The site on this OmpR/PhoB-type domain-containing protein from Hyphomicrobiales poses a mixed chemical problem. Its helices and an adjoining loop place arginines and acidic residues beside nonpolar surface, so a binder has to accommodate both charges while covering hydrophobic side chains. A nanobody (VHH) was varied against this site. All structures and binding effects described here came from structure prediction, and none from a laboratory test.

Target sequence: MVAQVVAILRDRRSELADAISRLERQVSQHRVDLDDITATMRLFDPDVPHKTATMTAAPRKRNDWFRPGECRRLIYDVLREADRPLTTREVAGAVMVTKAMAIDDARTCELIYKAVHSSLKRANDTIKCVEVAGAAAWQVI

Starting nanobody: QVQLQESGGGLVQAGGSLRLSCAASGSIFMILSMGWYRQAPGKQREFVAISDTFGTNYAGSVKGRFTISRDNAKNTVYLQMNSLEPEDTAVYYCNVNTLKGDYWGQGTQVTVSA

Predicted complex (target, then binder):
């Protein structure tokens, strides 16, 4: 019965929301603990960097993978060549292959993914989002 | 068309190892991912491992025991299977995802005896 299916899904949604909230609190506590440890280390060694960002990550990458307009152009090229809608991950992967990007850094890959996703969303007059097998995908209108 | 040639299956005792290979050839339009699926008798085909531009991912049941790798110059994907268990017995299928669609190998039998 449809009402029972919706109730089951609502319960599962609530469970996931609770789990996410618990994880977010854990992340917040770990960030505080990390900051406290860093501040303590500076009492004994003033050369220790003040911000935890220098301990956890490569330097912030500039968005210089693409010339002006290149990201959008490559997205259109990929989507027009495809015989099917592509997910954001698939579009970003195809763009990286087209540019022959040999990115082994997970942070840099995430930045490229976000740049592609942002460009896809801004192209809402020429690219549409559709659902394929329960996942969001993109195709040229 | 893309042709997939799988190899490396066979019979092995529990605790043993096998290495599967799958080479893609033909009219290849941009490979987005290469991966492995398996189907045990009477069961649905299930995901095993995938490699794409962003990295690798594994089914929970094989994580830590199986390793996927690629040789992009040869358009070949490998699956190193260690610490094999009888539950790993299945036909293993290579999958190659391109801009033009998915391609599947014919399958190679892996049998793990107790």
């Amino acid at each position: 019965m449809v009402a029972q299916v919706v109730a089951i899904l609502r319960d599962r949604r609530s469970e996931l929301a609770d789990a996410i909230s618990r994880l977010e609190r854990q992340v917040s506590q770990h960030r505080v603990d990390l900051d406290d440890i860093t501040a303590t280390m500076r009492l004994f060694d003033p050369d220790v960097p003040h911000k935890t960002a220098t301990m956890t990550a490569a330097p912030r990458k500039r968005n210089d993978w693409f010339r002006p307009g290149e990201c959008r152009r490559l997205i259109y090229d990929v989507l027009r060549e495809a015989d099917r809608p592509l997910t954001t991950r698939e579009v970003a992967g195809a763009v990286m292959v087209t540019k022959a990007m040999a990115i082994d850094d997970a942070r840099t890959c995430e930045l490229i993914y976000k740049a592609v996703h942002s460009s896809l969303k801004r192209a809402n007059d020429t690219i549409k989002c559709v659902e394929v097998a329960g996942a969001a995908a993109w195709q040229v209108i | 068309q893309v042709q997939l040639q799988e190899s490396g299956g066979g019979l092995v005792q529990a605790g043993g190892s096998l290495r599967l290979s799958c080479a893609a050839s033909g009219s290849i339009f941009m490979i987005l991912s290469m991966g492995w699926y398996r189907q045990a008798p009477g069961k649905q085909r299930e995901f095993v491992a995938i490699s794409d531009t962003f990295g690798t991912n594994y089914a929970g049941s094989v994580k830590g025991r199986f390793t996927i790798s690629r040789d992009n110059a040869k358009n070949t994907v490998y699956l190193q299977m260690n610490s094999l268990e009888p539950e790993d017995t299945a036909v293993y299928y290579c999958n190659v995802n391109t801009l033009k669609g998915d391609y599947w190998g014919q399958g190679t039998q892996v049998t793990v005896s107790a």

Residues are numbered sequentially along each chain, without an antibody numbering scheme. In the starting model, the binder's CDR1 rested on a target helix, with Met30 against Ala94 and Val97, and Leu32 against Glu90 and Ala94. In CDR2, Asp52 formed a salt bridge with target Arg89, Thr53 touched Met96, and Phe54 reached between that helix and the one bearing Cys109 and Tyr113. CDR3 residues 97 to 100 ran along the target's Glu81 to Arg84 stretch, where Lys100 paired with Glu81 and Asp83. This design served as the first lead.

The first variant modeled was I31M/T98W, and it appeared to impair binding severely. Ile31 in CDR1 had only grazed target Val97, while Thr98 in CDR3 had made a backbone hydrogen bond to target Arg84. The variant could not be placed reliably on the target. A bulky indole may have disturbed CDR3, but the two mutations could not be separated.

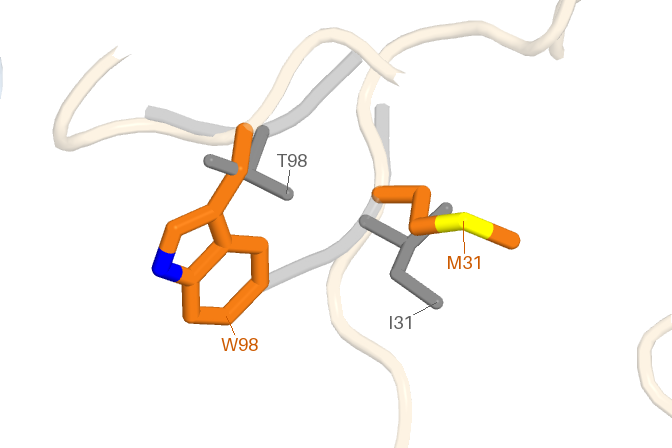
T98W and I31M, with no target residue near enough to draw; in all close-ups, old side chains are gray, new ones orange and target residues blue. Here and below, any dashes link polar atoms that lie close in one sampled model; the discussion ignores those that don't recur across predictions.

With F54Q/G101E installed, the nanobody was predicted to be a far inferior binder. Phe54 had contacted target Arg89, Ala92, Gly93, Met96, Cys109 and Tyr113, whereas Gly101 in CDR3 had only brushed Arg84. No dependable complex emerged. A polar amide is plausibly a poor match for that largely nonpolar pocket, although losing the flexible glycine may also have mattered.

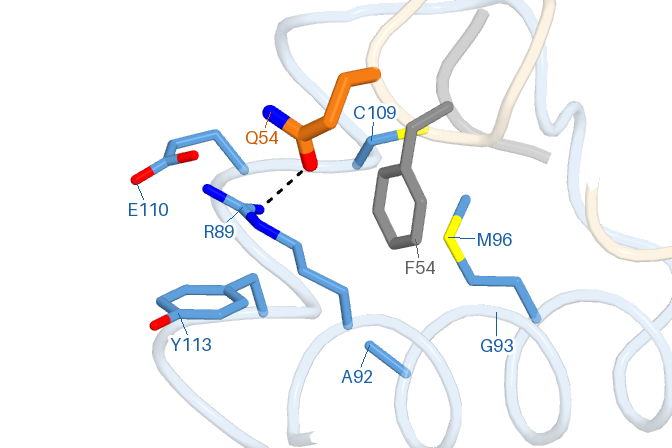
F54Q among target residues including Arg89, Met96, Cys109 and Tyr113.

When F54W/N97W was introduced into the current lead, predicted binding was greatly weakened, and the binder's position became uncertain. Tryptophan kept position 54 aromatic but may have been too large for the pocket. In CDR3, it replaced the small amide through which Asn97 had hydrogen-bonded to target Arg84 and Glu90.

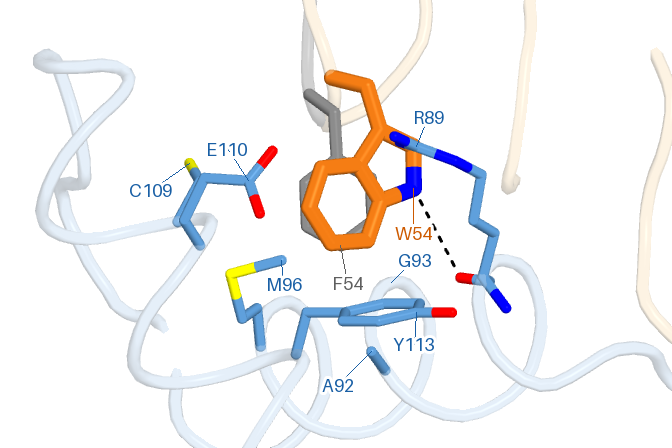
F54W with target Arg89, Ala92, Gly93, Met96, Cys109 and Tyr113.

Modeling of the CDR2 pair T53N/F54L indicated enhanced binding. Thr53 had touched target Met96, while Asn53 lay against Gly93 and Val97. Leu54 retained the phenylalanine's contacts with Arg89, Ala92, Met96, Cys109 and Tyr113, but not Gly93. A smaller hydrophobe may have let the loop settle closer to the helix, though neither mutation could be credited alone. This variant became the current lead.

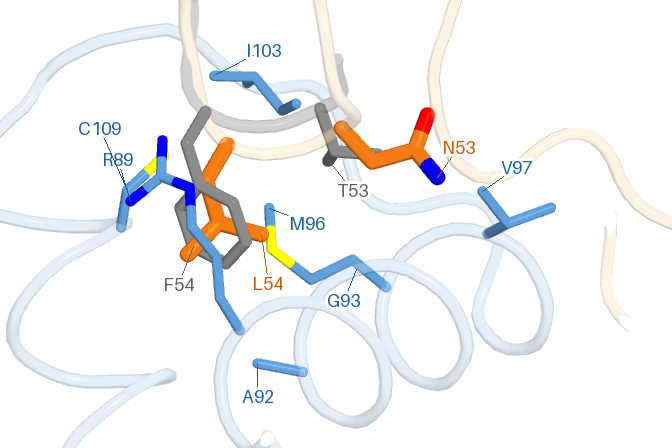
F54L and T53N beside target Arg89, Gly93, Met96, Val97 and Cys109.

With F29S/M30I in CDR1, the nanobody was expected to be a superior binder. Position 29 made no consistent target contact before or after, and Ile30 met target Ala94 and Val97 as Met30 had. The binder's Thr98 even lost its backbone hydrogen bond to Arg84, so the contacts did not explain the gain. Both mutations were carried forward, joining T53N/F54L in the current lead.

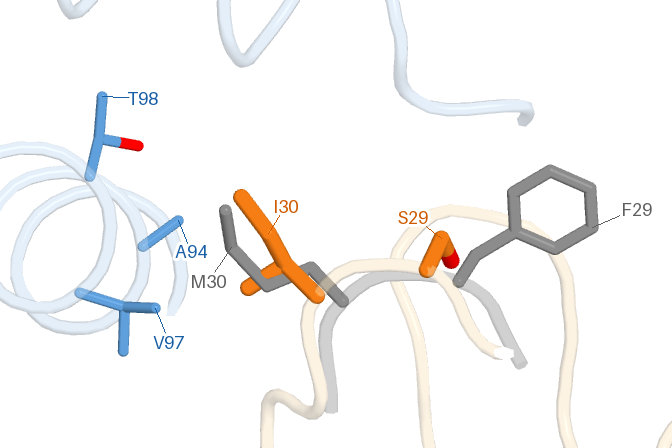
M30I and F29S, shown with target Ala94, Val97 and Thr98.

Introducing L32R/L54V weakened predicted binding sharply. Leu32 had rested against target Glu90, and Leu54 in this lead against Arg89, Ala92, Met96 and Tyr113. Arginine could in principle pair with Glu90, but no credible binding mode was found. The shorter valine may have underfilled the pocket, or the arginine may have fitted poorly.

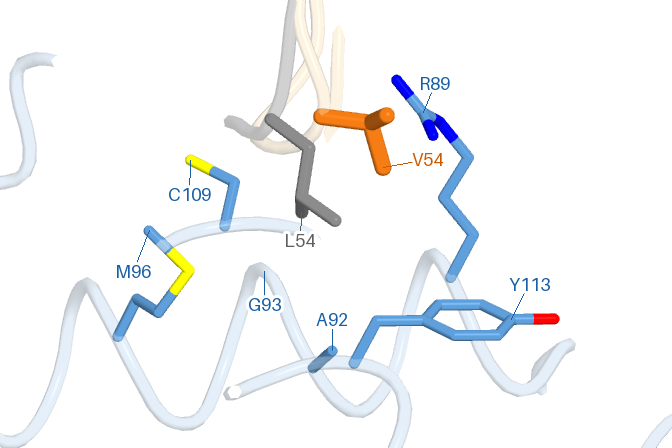
L54V laid onto the lead's pose, with target Arg89, Ala92, Met96 and Tyr113.

The next variant, L32F/N97S, appeared to impair binding greatly. Phe32 kept the contact with target Glu90 and added Leu86, but Ser97 barely reached Arg84, to which Asn97 had been hydrogen-bonded. The binder shifted, and its Leu99 lost a backbone-to-backbone hydrogen bond with target Asp83. The added nonpolar contact apparently did not compensate for the loosened hold on the target loop.

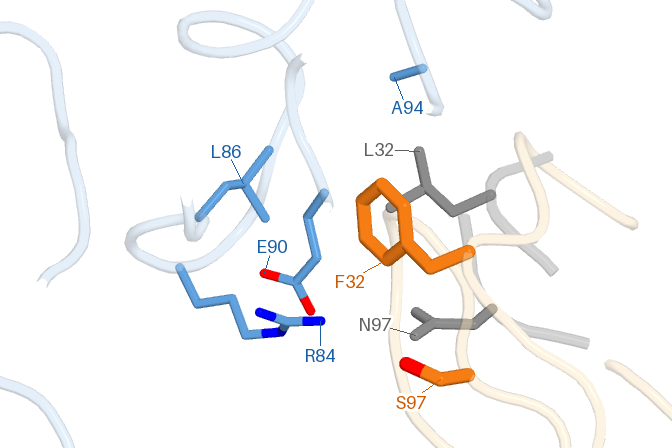
L32F and N97S near target Arg84, Leu86, Glu90 and Ala94.

With L54I/L99M installed, the nanobody was predicted to be an inferior binder. Ile54 retained target Arg89 and Met96 but lost Ala92 and Tyr113. In CDR3, Met99 preserved the leucine's contacts with Glu81 and Ala82 and its backbone bond to Asp83, and also reached Val78. The losses at position 54 suggested that isoleucine, which branches nearer the backbone, filled the pocket less well than its isomer.

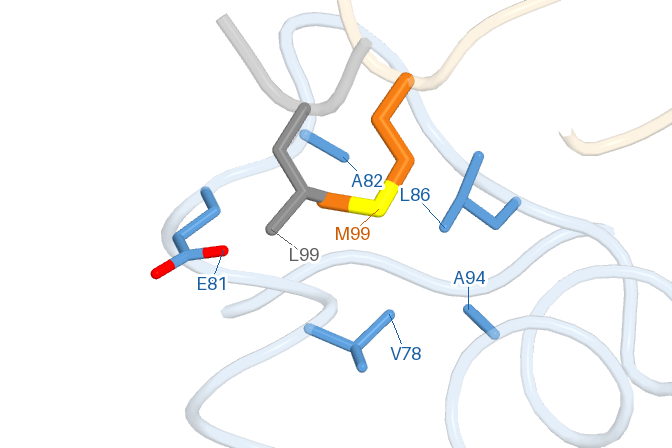
L99M with target Val78, Glu81, Ala82, Leu86 and Ala94.

When I30L/L99E was introduced, computed binding fell steeply, and the model gave no trustworthy arrangement of the two proteins. The mutation at position 30 preserved hydrophobic character opposite target Ala94 and Val97. Glu99, however, put a carboxylate where leucine had lain against target Glu81 and Ala82, close to Asp83, making charge repulsion a plausible cause.

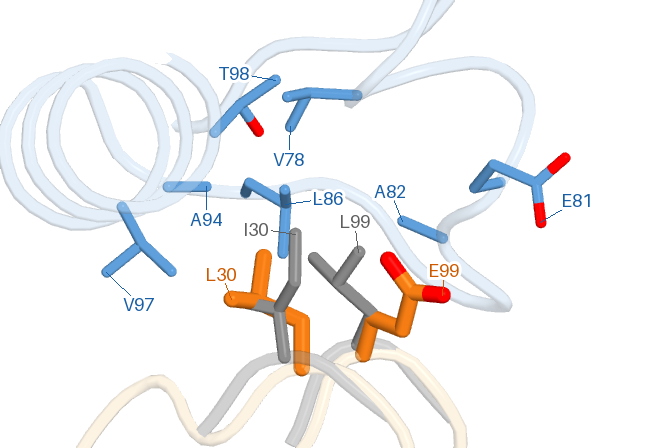
L99E and I30L laid onto the lead's pose, with target Glu81, Ala82, Ala94 and Val97.

L54P/L99V was modeled next and appeared to bind much more poorly. The binder moved, and Pro54 touched target Ala106 and Cys109 instead of the leucine's partners. Binder Asp52 lost its salt bridge with Arg89, and Asn53 left Gly93 and Val97. Val99 contacted Ala82 and Leu86, with a backbone bond to Arg84 replacing that to Asp83. New hydrogen bonds from binder Ser29 to Glu81 and from the Thr98 backbone to Arg84 did not offset these losses. Proline may have distorted CDR2.

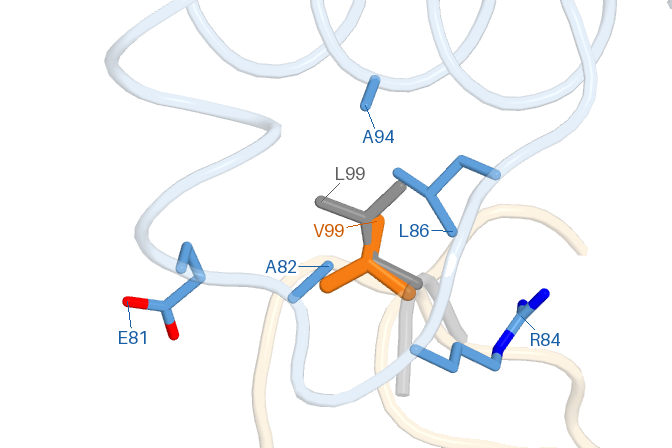
L99V, with the earlier binder laid onto the new pose, near target Glu81, Ala82, Arg84 and Leu86.

The L32M/N53H variant was expected to be a far inferior binder, and its placement on the target was unresolved. Methionine replaced the leucine against target Glu90, and histidine replaced the asparagine against Gly93 and Val97. Either could have disturbed the fit along this helix, but without a reliable complex the cause remained open.

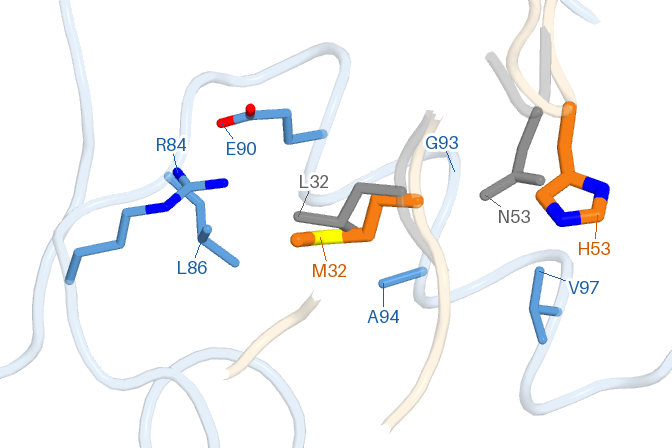
N53H and L32M laid onto the lead's pose, with target Glu90, Gly93, Ala94 and Val97.

When N53F/L99I was introduced into the current lead, predicted binding was weakened. Phe53 contacted target Arg89, Gly93 and Met96, giving up Val97, while neighboring Leu54 lost Met96 and Tyr113. The ring may thus have displaced the leucine from part of its pocket. Ile99 kept Glu81 and Ala82 and added Leu86, but its backbone bonded to Arg84 instead of Asp83. Binder Thr98 also regained its backbone bond to Arg84.

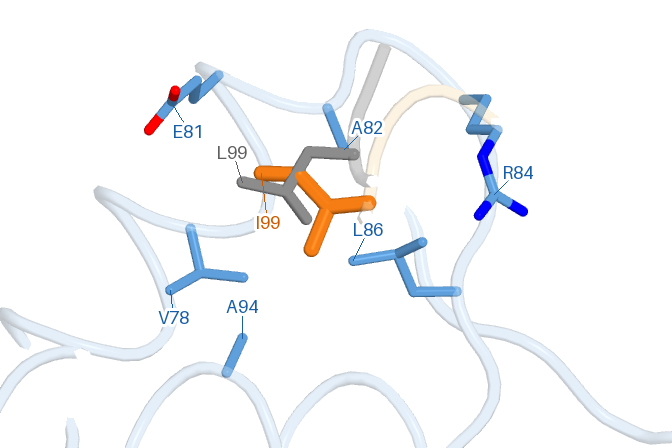
L99I among target residues including Glu81, Ala82, Arg84 and Leu86.

Modeling of the CDR3 pair N97S/L99F pointed to a large loss of binding. Ser97 maintained the hydrogen bond to target Arg84 this time, and Phe99 kept the leucine's interactions while adding Val78, Leu86 and Ala94. Binder Thr98 gained a backbone bond to Arg84, and Lys100 lay against Asp83 but lost its hydrogen bond to the Glu81 backbone. Ile30, meanwhile, came away from both Ala94 and Val97. The larger ring may have taken Ala94 at the expense of CDR1.

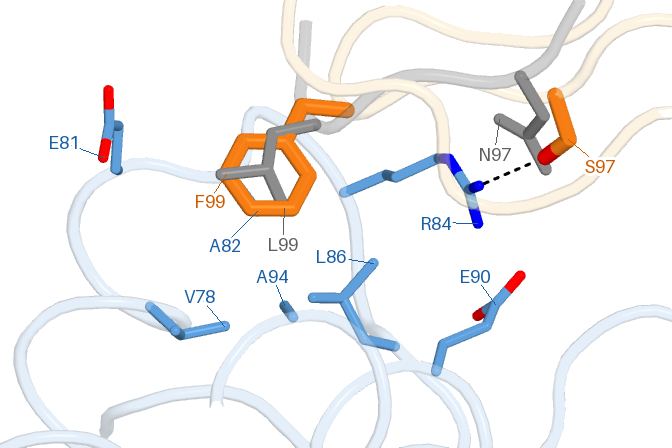
L99F and N97S with target Val78, Glu81, Arg84, Leu86 and Ala94.

With L54A/N97D installed, the nanobody was predicted to bind far less well, and no convincing complex formed. Alanine removed most of the side chain that had filled the pocket by target Met96 and Tyr113. Asp97 might have paired with Arg84, the asparagine's partner, but it also brought negative charge near Glu90.

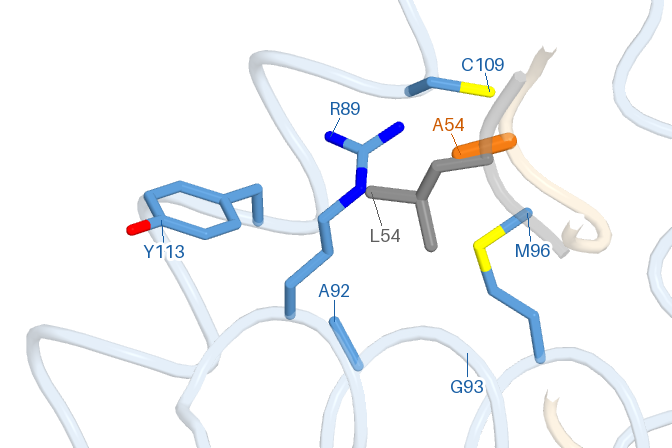
L54A laid onto the lead's pose, with target Arg89, Ala92, Met96 and Tyr113.

Introducing D52L/G55A into CDR2 greatly weakened computed binding and left the binder without a well-defined position. Leucine could not reproduce the salt bridge between Asp52 and target Arg89. Gly55 had touched that arginine only lightly, but alanine may have restricted the loop's conformation.

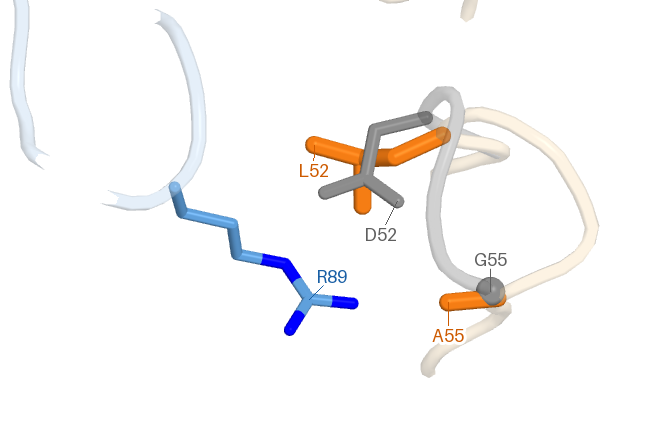
D52L and G55A laid onto the lead's pose, beside target Arg89.

The L32K/L54V variant appeared to impair binding severely. As with L32R/L54V, a positive side chain replaced the leucine next to target Glu90, valine shortened the pocket residue, and no reliable complex resulted. Because both variants combined these features, neither showed which was responsible.

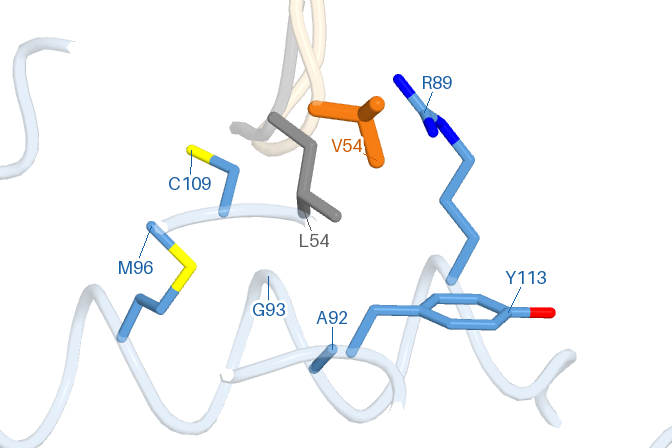
L54V laid onto the lead's pose, with target Arg89, Ala92, Gly93, Met96, Cys109 and Tyr113.

The best design overall carried F29S/M30I/T53N/F54L. It was predicted to bind far better than the starting nanobody, although confidence in its modeled interface was only moderate.

Final nanobody: QVQLQESGGGLVQAGGSLRLSCAASGSISIILSMGWYRQAPGKQREFVAISDNLGTNYAGSVKGRFTISRDNAKNTVYLQMNSLEPEDTAVYYCNVNTLKGDYWGQGTQVTVSA

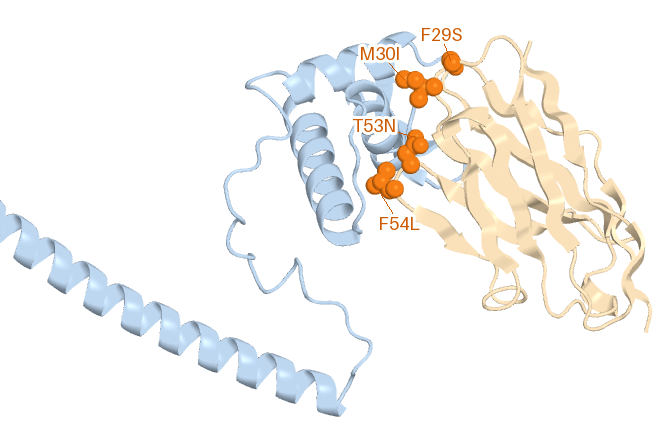
The final complex, with the target pale blue, the binder pale orange and side chains that differ from the start as orange spheres.

Every variant contained two mutations, so preferences at single positions remain inferences. In CDR2, the predictions favored leucine at binder position 54, in the pocket lined by target Arg89, Ala92, Met96 and Tyr113. They also favored an acidic Asp52 opposite Arg89 and a compact Asn53 against Gly93 and Val97. In CDR1, they favored aliphatic side chains, with Ile30 on Ala94 and Val97 and Leu32 against Glu90. In CDR3, they favored Asn97 hydrogen-bonded to Arg84, Leu99 against Glu81 and Ala82 with its backbone bonded to Asp83, and a positive Lys100 engaging Glu81 and Asp83.

The predictions argued against polar, smaller, beta-branched or very bulky replacements for leucine at 54, rings at 53, positive charge at 32, an acid at 99 and removal of the carboxylate at 52. Extra contacts were not worth pursuing when existing ones were lost, and the models favored medium-sized side chains that let all three loops stay seated together.